An arginine follows a pair of glycines in a loop at the edge of this binding site on TAC, a phage tail assembly chaperone from an unclassified Paenibacillus. The rest of the site is mostly helical, with hydrophobic side chains flanked by charged ones.

The target sequence is: MAKVVKLSNKFAKDEKAGIEIGEKVYEFDASVETAMLIEDAVADGGRVSSLVSALEAVLGADAVAEIGVKQMSLTNMKILLTGLSAALQNTTYEDASARFQG

The starting design is a 94-residue minibinder: SREERQQRFLREQAEFLFQLLGGVIAFRDGEPPDDSIRNGRAAARLAADQIDAGATVDEARAIAEPFLRRHYSAYSTALFLKIFRGIHEQALEQ

Predicted structure:
Amino acid sequence: MAKVVKLSNKFAKDEKAGIEIGEKVYEFDASVETAMLIEDAVADGGRVSSLVSALEAVLGADAVAEIGVKQMSLTNMKILLTGLSAALQNTTYEDASARFQG
Amino acid sequence: SREERQQRFLREQAEFLFQLLGGVIAFRDGEPPDDSIRNGRAAARLAADQIDAGATVDEARAIAEPFLRRHYSAYSTALFLKIFRGIHEQALEQ
């Protein structure tokens, strides 16, 4: 007979992360799904179309359009993704980027 | 030259994607971010240095793989190793 373990009161509250661009904060779920979306795009070799699709799934199409992701330089898109990673990790942009950026 | 541009692309993409993946894995696995990020950066450096020195993508992967297997789960290691194939395919499409 399987034992039922009660987990409802053990789960943390839903967590949000955010990135600030200008004076606006764009929130997203700090969730396993967010991590998996980014992992899949990265593992695919980081094709621009895959990275944009992941950003749309994570931030939402309205946020992507407002930020202008599709009009970004590749340099700025990499900066955006580094910032998103830093927010997920609850760390600074500098920590997330330091060795890559030089 | 075309070869130099391909090598630069491979080096830069490996550095970026490995570091990004290391950070996301740290979040996913609930590990202290510093270890997973540091190990991802180290793997990126190993791969990038080999590619910059003229190694093929397969040779760079072979150098990075033992390090990745030492520090990451089999699942996460597979994600890192897929990056080599993906950036190689992109470089060939030039």
């Amino acid at each position: 007979m399987a034992k039922v373990v009660k987990l409802s009161n053990k789960f943390a509250k839903d967590e949000k992360a955010g990135i600030e661009i200008g004076e606006k904060v764009y929130e997203f779920d700090a969730s396993v799904e967010t991590a998996m979306l980014i992992e899949d795009a990265v593992a695919d070799g980081g094709r621009v179309s895959s990275l944009v699709s992941a950003l749309e799934a994570v931030l939402g199409a309205d946020a992507v359009a407002e930020i202008g992701v599709k009009q970004m330089s590749l340099t700025n898109m990499k900066i955006l993704l580094t910032g998103l990673s830093a927010a997920l990790q609850n760390t600074t942009y500098e920590d997330a980027s330091a060795r890559f950026q030089g | 030259s075309r070869e130099e541009r391909q090598q630069r692309f491979l080096r830069e993409q490996a550095e970026f994607l490995f570091q990004l993946l290391g950070g996301v894995i740290a979040f996913r696995d609930g590990e202290p971010p510093d270890d997973s990020i540091r190990n991802g950066r180290a793997a990126a450096r190993l791969a990038a240095d080999q590619i910059d020195a003229g190694a093929t993508v397969d040779e760079a992967r072979a150098i990075a793989e033992p390090f990745l297997r030492r520090h990451y789960s089999a699942y996460s290691t597979a994600l890192f190793l897929k990056i080599f194939r993906g950036i190689h395919e992109q470089a060939l499409e030039q």

The binder's first helix lays Phe16, Leu20, Val24 and Phe27 along the target's Phe100, Leu81, Val42, Ile38 and Ala35. Its fourth helix runs past the target's Ala43 toward the loop bearing Arg47. All structures and binding effects described here are computed, and none is an experimental result. Each trial makes one or more replacements in the incumbent, the best design so far.

Trial 1 makes E12K, and the variant is predicted to bind far more weakly. The binder's Glu12, in helix 1, has no stable contact, yet with lysine the complex cannot be modelled reliably. Repulsion from the target's nearby Lys78 is a possible cause, but no lost contact explains the result. The starting design remains the incumbent.

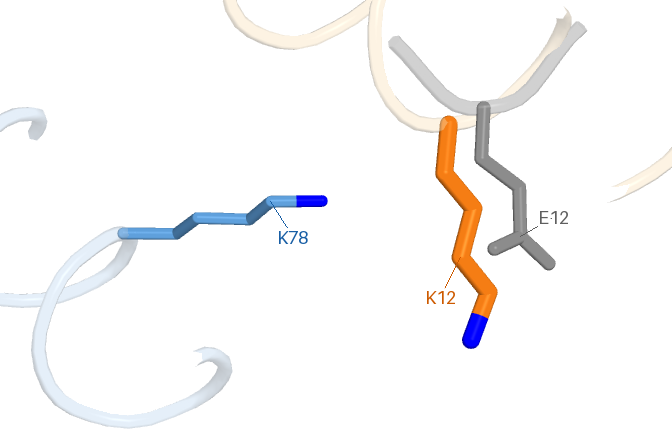
E12K is overlaid on the earlier pose near the target's Lys78, with the old side chain gray, the new one orange and target residues blue. Here and below, any dashes link polar atoms that lie close in one sampled model; a bond that most other predictions lack is treated as absent in the text.

Trial 2 combines E15M and L17R in helix 1, and the pair is predicted to be severely damaging. The binder's Glu15 only grazes the target's Phe100, whereas Leu17 rests against the target's Val42, Gly45 and Gly46. No dependable pose emerges. Burying a charge at position 17 may be costly, though the two effects cannot be separated.

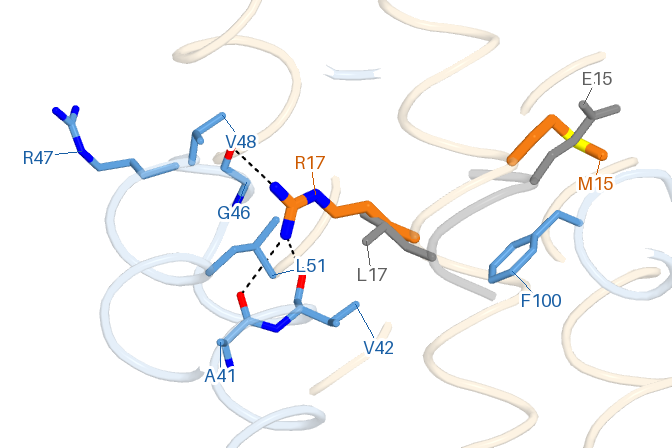
L17R and E15M are shown with target residues including Val42, Arg47, Leu51 and Phe100.

Trial 3, Q13R with L20Y, comes out far behind in the prediction. In the incumbent, Gln13 hydrogen-bonds to the target's Lys78 and Leu20 sits among its Ile38, Val42 and Leu81. The variant has no trustworthy pose. An arginine facing lysine, or a hydroxyl in a hydrophobic pocket, could be responsible.

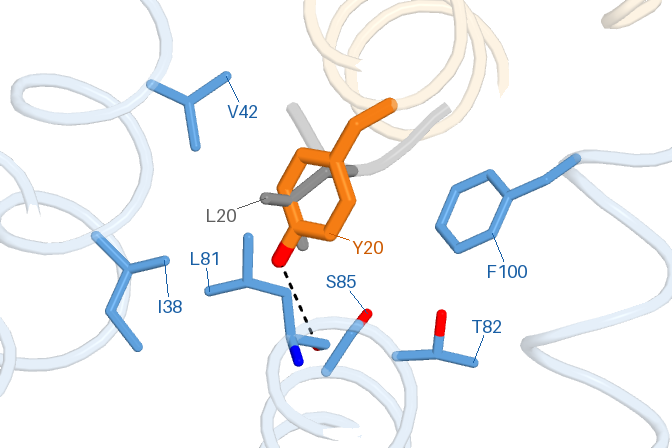
L20Y is shown among the target's Ile38, Val42, Leu81 and Ser85.

Trial 4 introduces Q90D in helix 4 and is predicted to bind more tightly. The binder's Gln90 hydrogen-bonds to the backbone of the target's Gly45 and leans on Arg47. Aspartate instead forms a salt bridge with that arginine, the likely source of the gain. Elsewhere, the binder's Gly23 backbone bonds to the target's Gln89, and its Phe9 and Pro33 make new contacts, while a few others lapse. This variant becomes the incumbent.

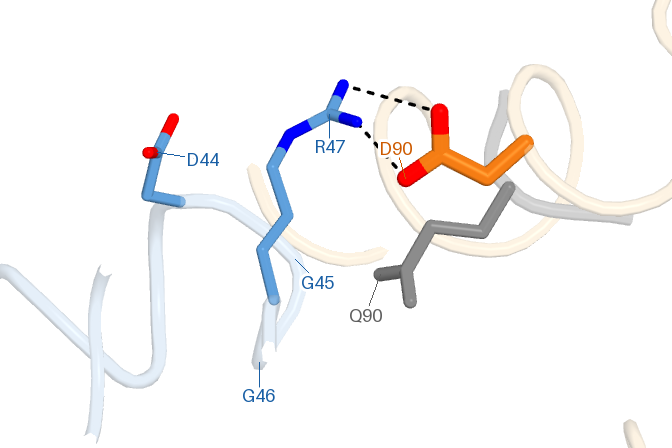
Q90D is shown beside the target's Asp44, Gly45, Gly46 and Arg47.

In trial 5, R41G is predicted to be tolerated. The binder's Arg41, in helix 2, hydrogen-bonds to the backbone of the target's Arg99 and touches Gly102. Glycine does neither, so these contacts at the target's chain end appear to be worth little. With nothing gained, the incumbent stays.

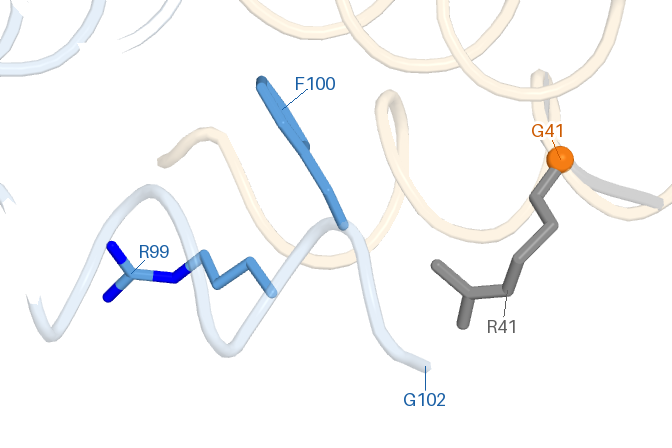
R41G is shown near the target's Arg99, Phe100 and Gly102.

Trial 6 makes Y75S in helix 4, which is predicted to be highly damaging. The binder's Tyr75 only brushes the target's Met36, Glu39 and Asp40. Serine loses even that, and the binder's Leu79 parts from the target's Glu39. Such light contacts hardly explain so large a loss; a bulky side chain here may support its neighbors.

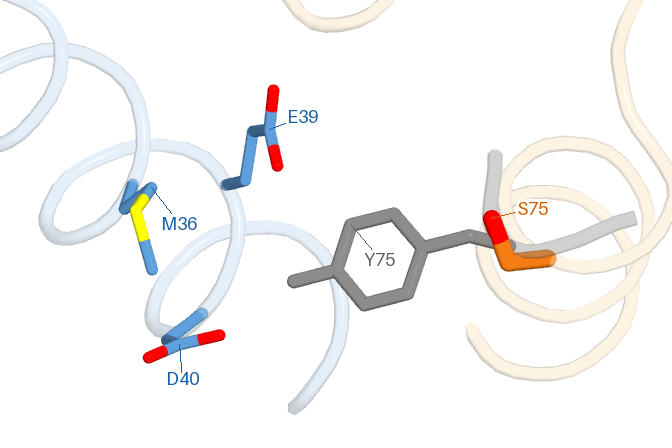
Y75S is shown opposite the target's Met36, Glu39 and Asp40.

In trial 7, L20F is predicted to be advantageous. In the incumbent, Leu20 contacts the target's Val42 and Leu81. Phenylalanine keeps both and also reaches Ile38 and Ser85, suggesting that the larger nonpolar ring fills the pocket better. The Tyr20 variant of trial 3 may therefore have suffered from its hydroxyl or from the accompanying Q13R. Phe20 joins Asp90 in the incumbent.

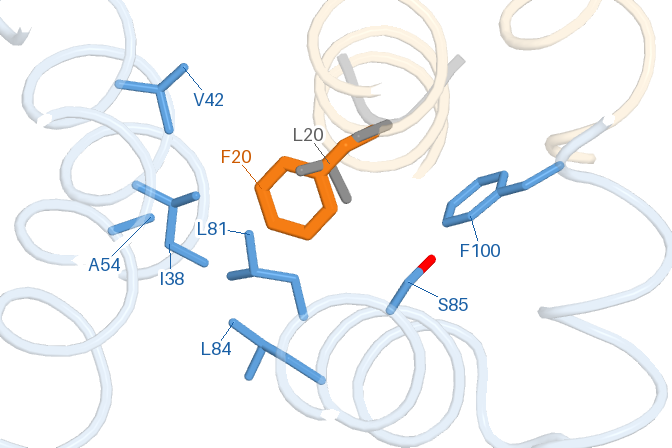
L20F is shown with target residues including Ile38, Val42, Leu81 and Ser85.

Trial 8, Q19R, comes out behind in the prediction. The binder's Gln19 lies against the target's Phe100 and hydrogen-bonds to the backbone of Gln101. Arginine still touches Phe100 but moves the bond to that residue's backbone, and the binder's Arg41 loses its bond to the target's Arg99. Another positive charge may be unwelcome among these arginines.

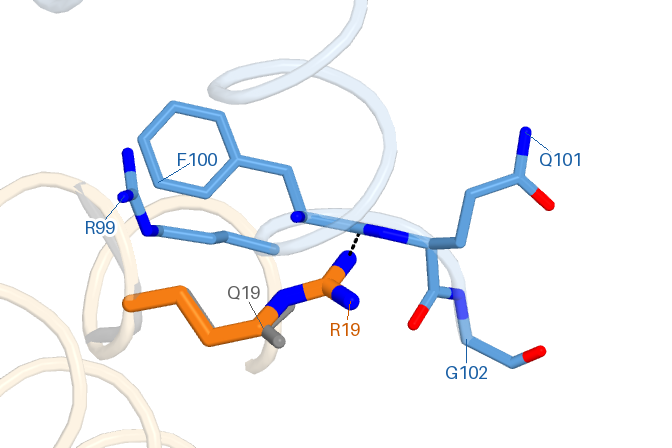
Q19R is shown beside the target's Arg99, Phe100, Gln101 and Gly102.

Trial 9 pairs Q13L with F16L and is predicted to bind more weakly. Leucine at binder position 13 cannot keep the hydrogen bond to the target's Lys78 and only skims Val48 and Leu74. Leu16 retains the phenylalanine's target partners and adds Met77, but the binder's Phe20 loses the target's Ser85. Either the missing bond or the missing ring could account for the decline.

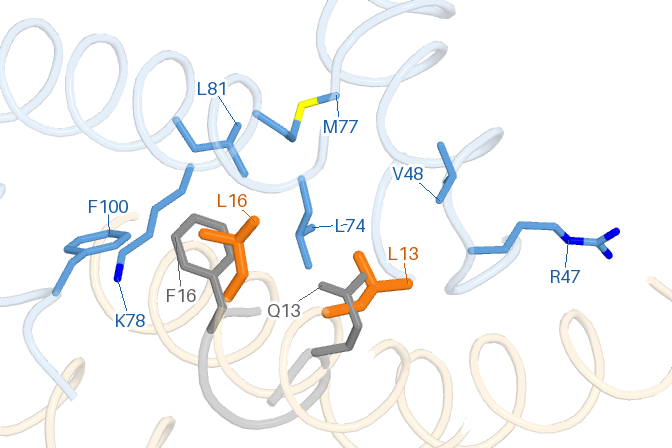
F16L and Q13L are shown with target residues including Leu74, Met77, Lys78, Leu81 and Phe100.

In trial 10, F20R and K82Y together are predicted to be very damaging, and no reliable complex is obtained. The first puts a charge into the target's hydrophobic pocket at Ile38, Val42 and Leu81. The second removes the lysine in helix 4 that forms a salt bridge with the target's Asp44. Both are plausible causes.

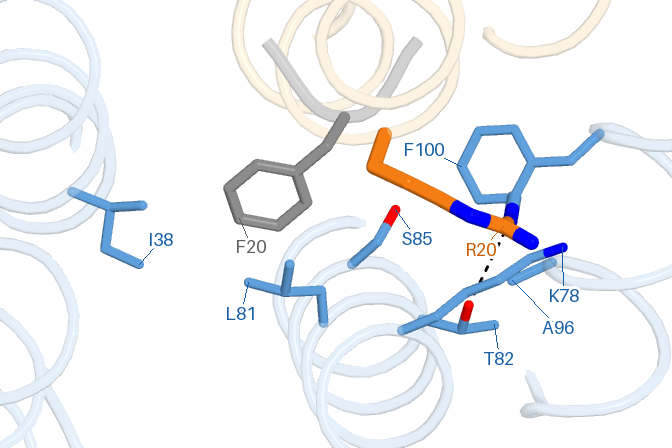
F20R is shown with target residues including Ile38, Leu81, Ser85 and Phe100.

Trial 11 makes L17F, and predicted binding is essentially unchanged. The binder's Leu17 touches the target's Leu51, whereas phenylalanine touches Leu81, and the binder's Gln13 slips away from the target's Leu74. One hydrophobic contact seems to substitute for another. The incumbent keeps leucine.

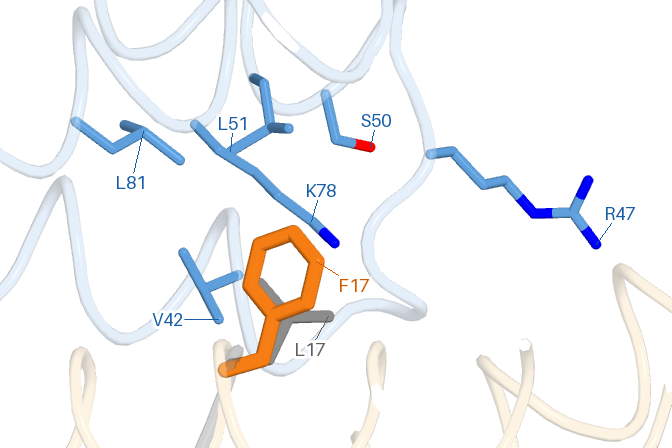
L17F is shown with target residues including Val42, Leu51 and Leu81.

Trial 12 combines Q19R with D34V and falls far behind in the prediction, with no credible pose. Besides altering the contact with the target's Phe100, it removes the salt bridge between the binder's Asp34, in helix 2, and the target's Arg99. Since Q19R alone costs less, D34V probably adds harm, at least in this combination.

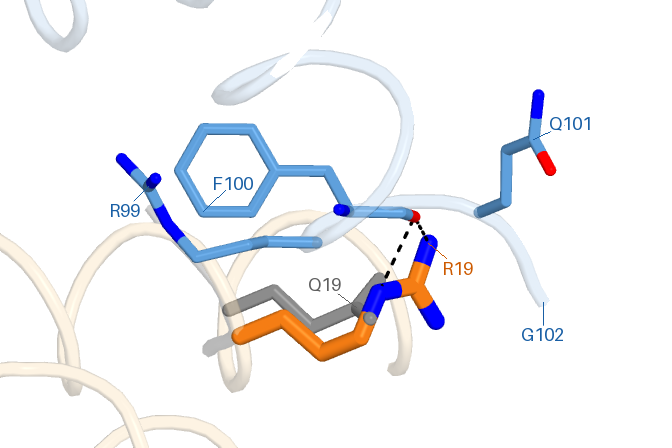
Q19R is shown with the target's Arg99, Phe100, Gln101 and Gly102.

Trial 13, I87E, comes out level in the prediction. The binder's Ile87, in helix 4, rests against the target's Arg47. Glutamate lies only loosely near that arginine and the target's Asp44, forming no salt bridge. Merely placing an acid near Arg47 seems insufficient, and the incumbent is retained.

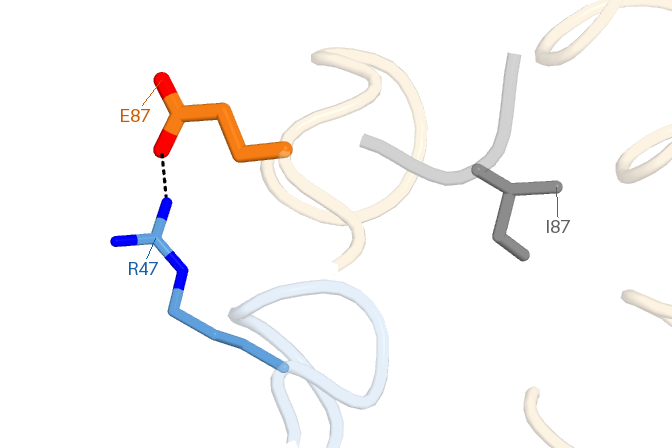
I87E is shown beside the target's Arg47, with the old binder overlaid on the new pose.

Trial 14 makes Y75R and I83A in helix 4, and the variant comes out ahead in the prediction. Arginine turns the tyrosine's glancing contact into a salt bridge with the target's Asp40. Alanine largely gives up the isoleucine's hold on the target's Val42 and Ala43, while the binder's Ile25 gains contact with the target's Glu39. The salt bridge is an appealing explanation, but neither replacement is tested alone. Both enter the incumbent.

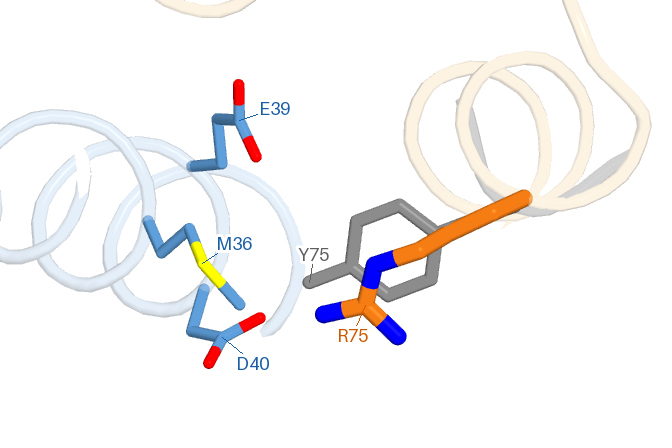
Y75R is shown opposite the target's Met36, Glu39 and Asp40.

In trial 15, I37A is predicted to weaken binding sharply. The binder's Ile37, in helix 2, nestles against the target's Arg99 and Phe100, while alanine scarcely reaches Arg99. The binder's Phe9, Leu10 and Gln13 also lose contacts with the target's Arg47, although helix 1 gains others with the target's Val42 and Arg99. The isoleucine's bulk may help seat the whole binder.

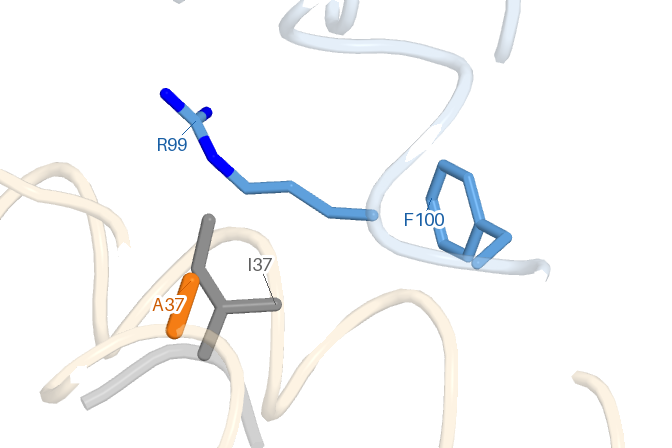
I37A is shown beside the target's Arg99 and Phe100.

Trial 16, F16Y, is predicted to bind more weakly. Tyrosine preserves the ring's contacts with the target's Lys78, Leu81 and Phe100, and adds hydrogen bonds to Thr82 and the Lys78 backbone. However, the binder's Leu10 and Gln13 lose interactions with the target's Arg47, and its Leu17 leaves the target's Ser50. Accommodating the hydroxyl may shift helix 1 at a cost the new bonds do not repay.

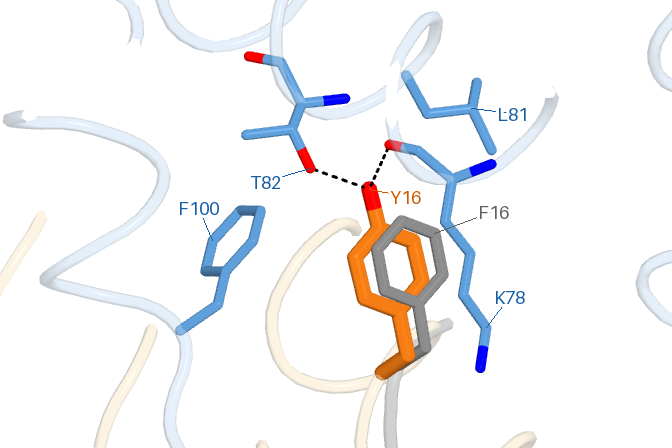
F16Y is shown among the target's Lys78, Leu81, Thr82 and Phe100.

In trial 17, D34R is predicted to be damaging. The binder's Asp34 pairs with the target's Arg99, whereas arginine presents a like charge and finds no stable partner. Some distant contacts with the target's Arg47 and Leu51 also lapse. Together with trial 12, this suggests that the salt bridge matters.

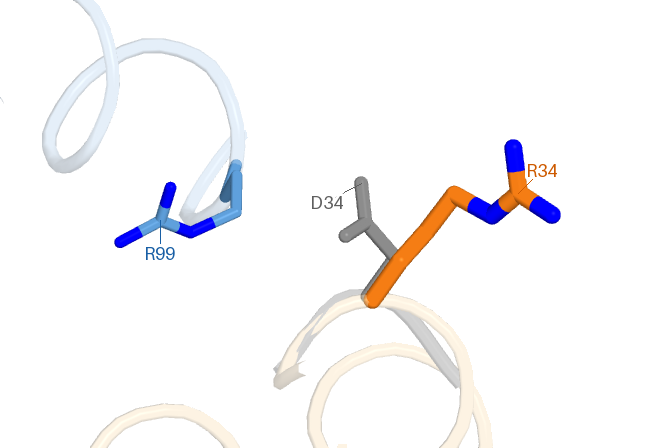
D34R is shown near the target's Arg99.

Trial 18 joins Q13I with A91W and comes out behind in the prediction. Isoleucine touches the target's Leu74 but forfeits the glutamine's hydrogen bonds to Lys78 and the Arg47 backbone. Tryptophan, in helix 4, lies against the target's Arg47 and Val48, and the binder's Glu12 gains a salt bridge to the target's Lys78. Yet the binder's Phe9 and Leu10 lose Arg47. Lost hydrogen bonds or crowding at the loop could be to blame.

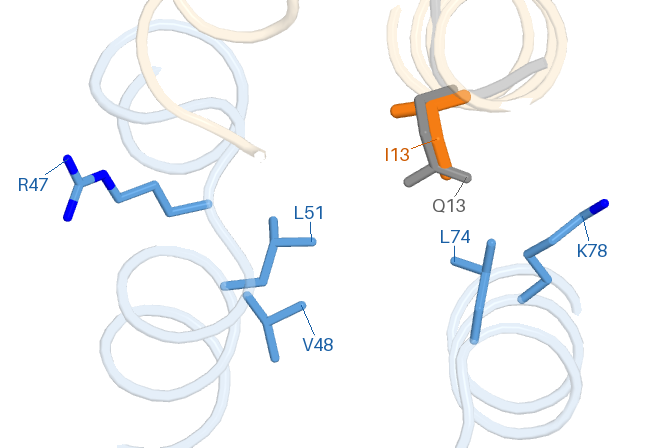
Q13I is shown with the target's Arg47, Val48, Leu51, Leu74 and Lys78.

Trial 19 makes A91Q, which is predicted to bind more weakly. The binder's Ala91 makes only faint contact with the target's Arg47, and glutamine makes no lasting contact at all. The binder's Phe9, Leu10 and Gln13 all lose interactions with Arg47. As with tryptophan, a larger side chain may disturb the arrangement around this loop.

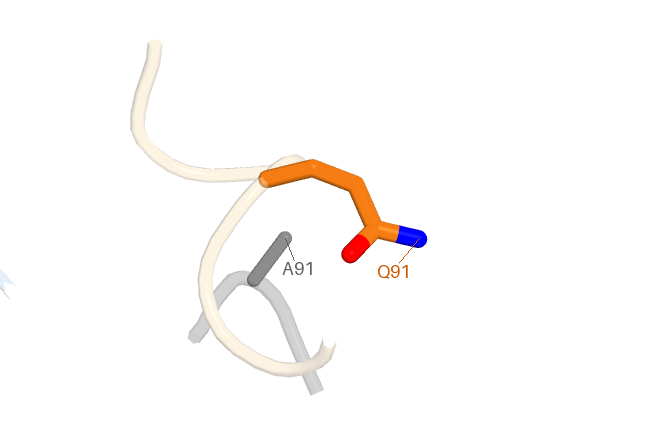
A91Q is shown with the old binder overlaid on the new pose and no target residue near enough to draw.

The best design is the incumbent from trial 14, carrying L20F, Y75R, I83A and Q90D. It is predicted to bind much more tightly than the starting design, and its interface is modelled with confidence.

Its sequence is: SREERQQRFLREQAEFLFQFLGGVIAFRDGEPPDDSIRNGRAAARLAADQIDAGATVDEARAIAEPFLRRHYSARSTALFLKAFRGIHEDALEQ

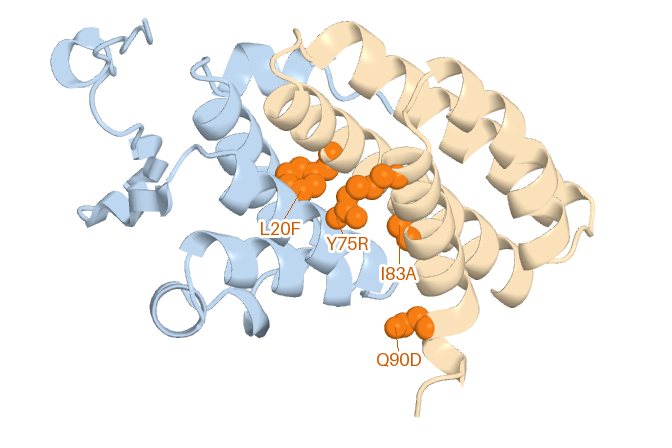
The final complex is shown with the target pale blue, the binder pale orange and the side chains changed from the start as orange spheres.

For this target, the predictions favor a hydrophobic center ringed by matched charges. On binder helix 1, phenylalanine at 20 fills the pocket formed by the target's Ile38, Val42, Leu81 and Ser85, and phenylalanine is preferred to tyrosine at 16. Binder position 17 accepts leucine or phenylalanine, while Val24 and Phe27 continue the nonpolar face, untested. Every variant lacking the hydrogen-bonding Gln13 falls behind, though each has a second change. On helix 2, position 37 is better served by isoleucine than by alanine against the target's Arg99 and Phe100.

At the rim, the predictions favor aspartates at binder positions 90 and 34, facing the target's Arg47 and Arg99. The target's acidic Glu39, Asp40 and Asp44 are met by the binder's Arg28, Arg75 and Lys82, although none of these is shown to help by a single replacement. Binder positions 41 and 87 appear more permissive. The predictions argue against positive charge at binder positions 12, 19 and 34, small side chains at 37 and 75, and enlargement of Ala91. On evidence from paired replacements only, they also discourage arginine at the hydrophobic positions 17 and 20.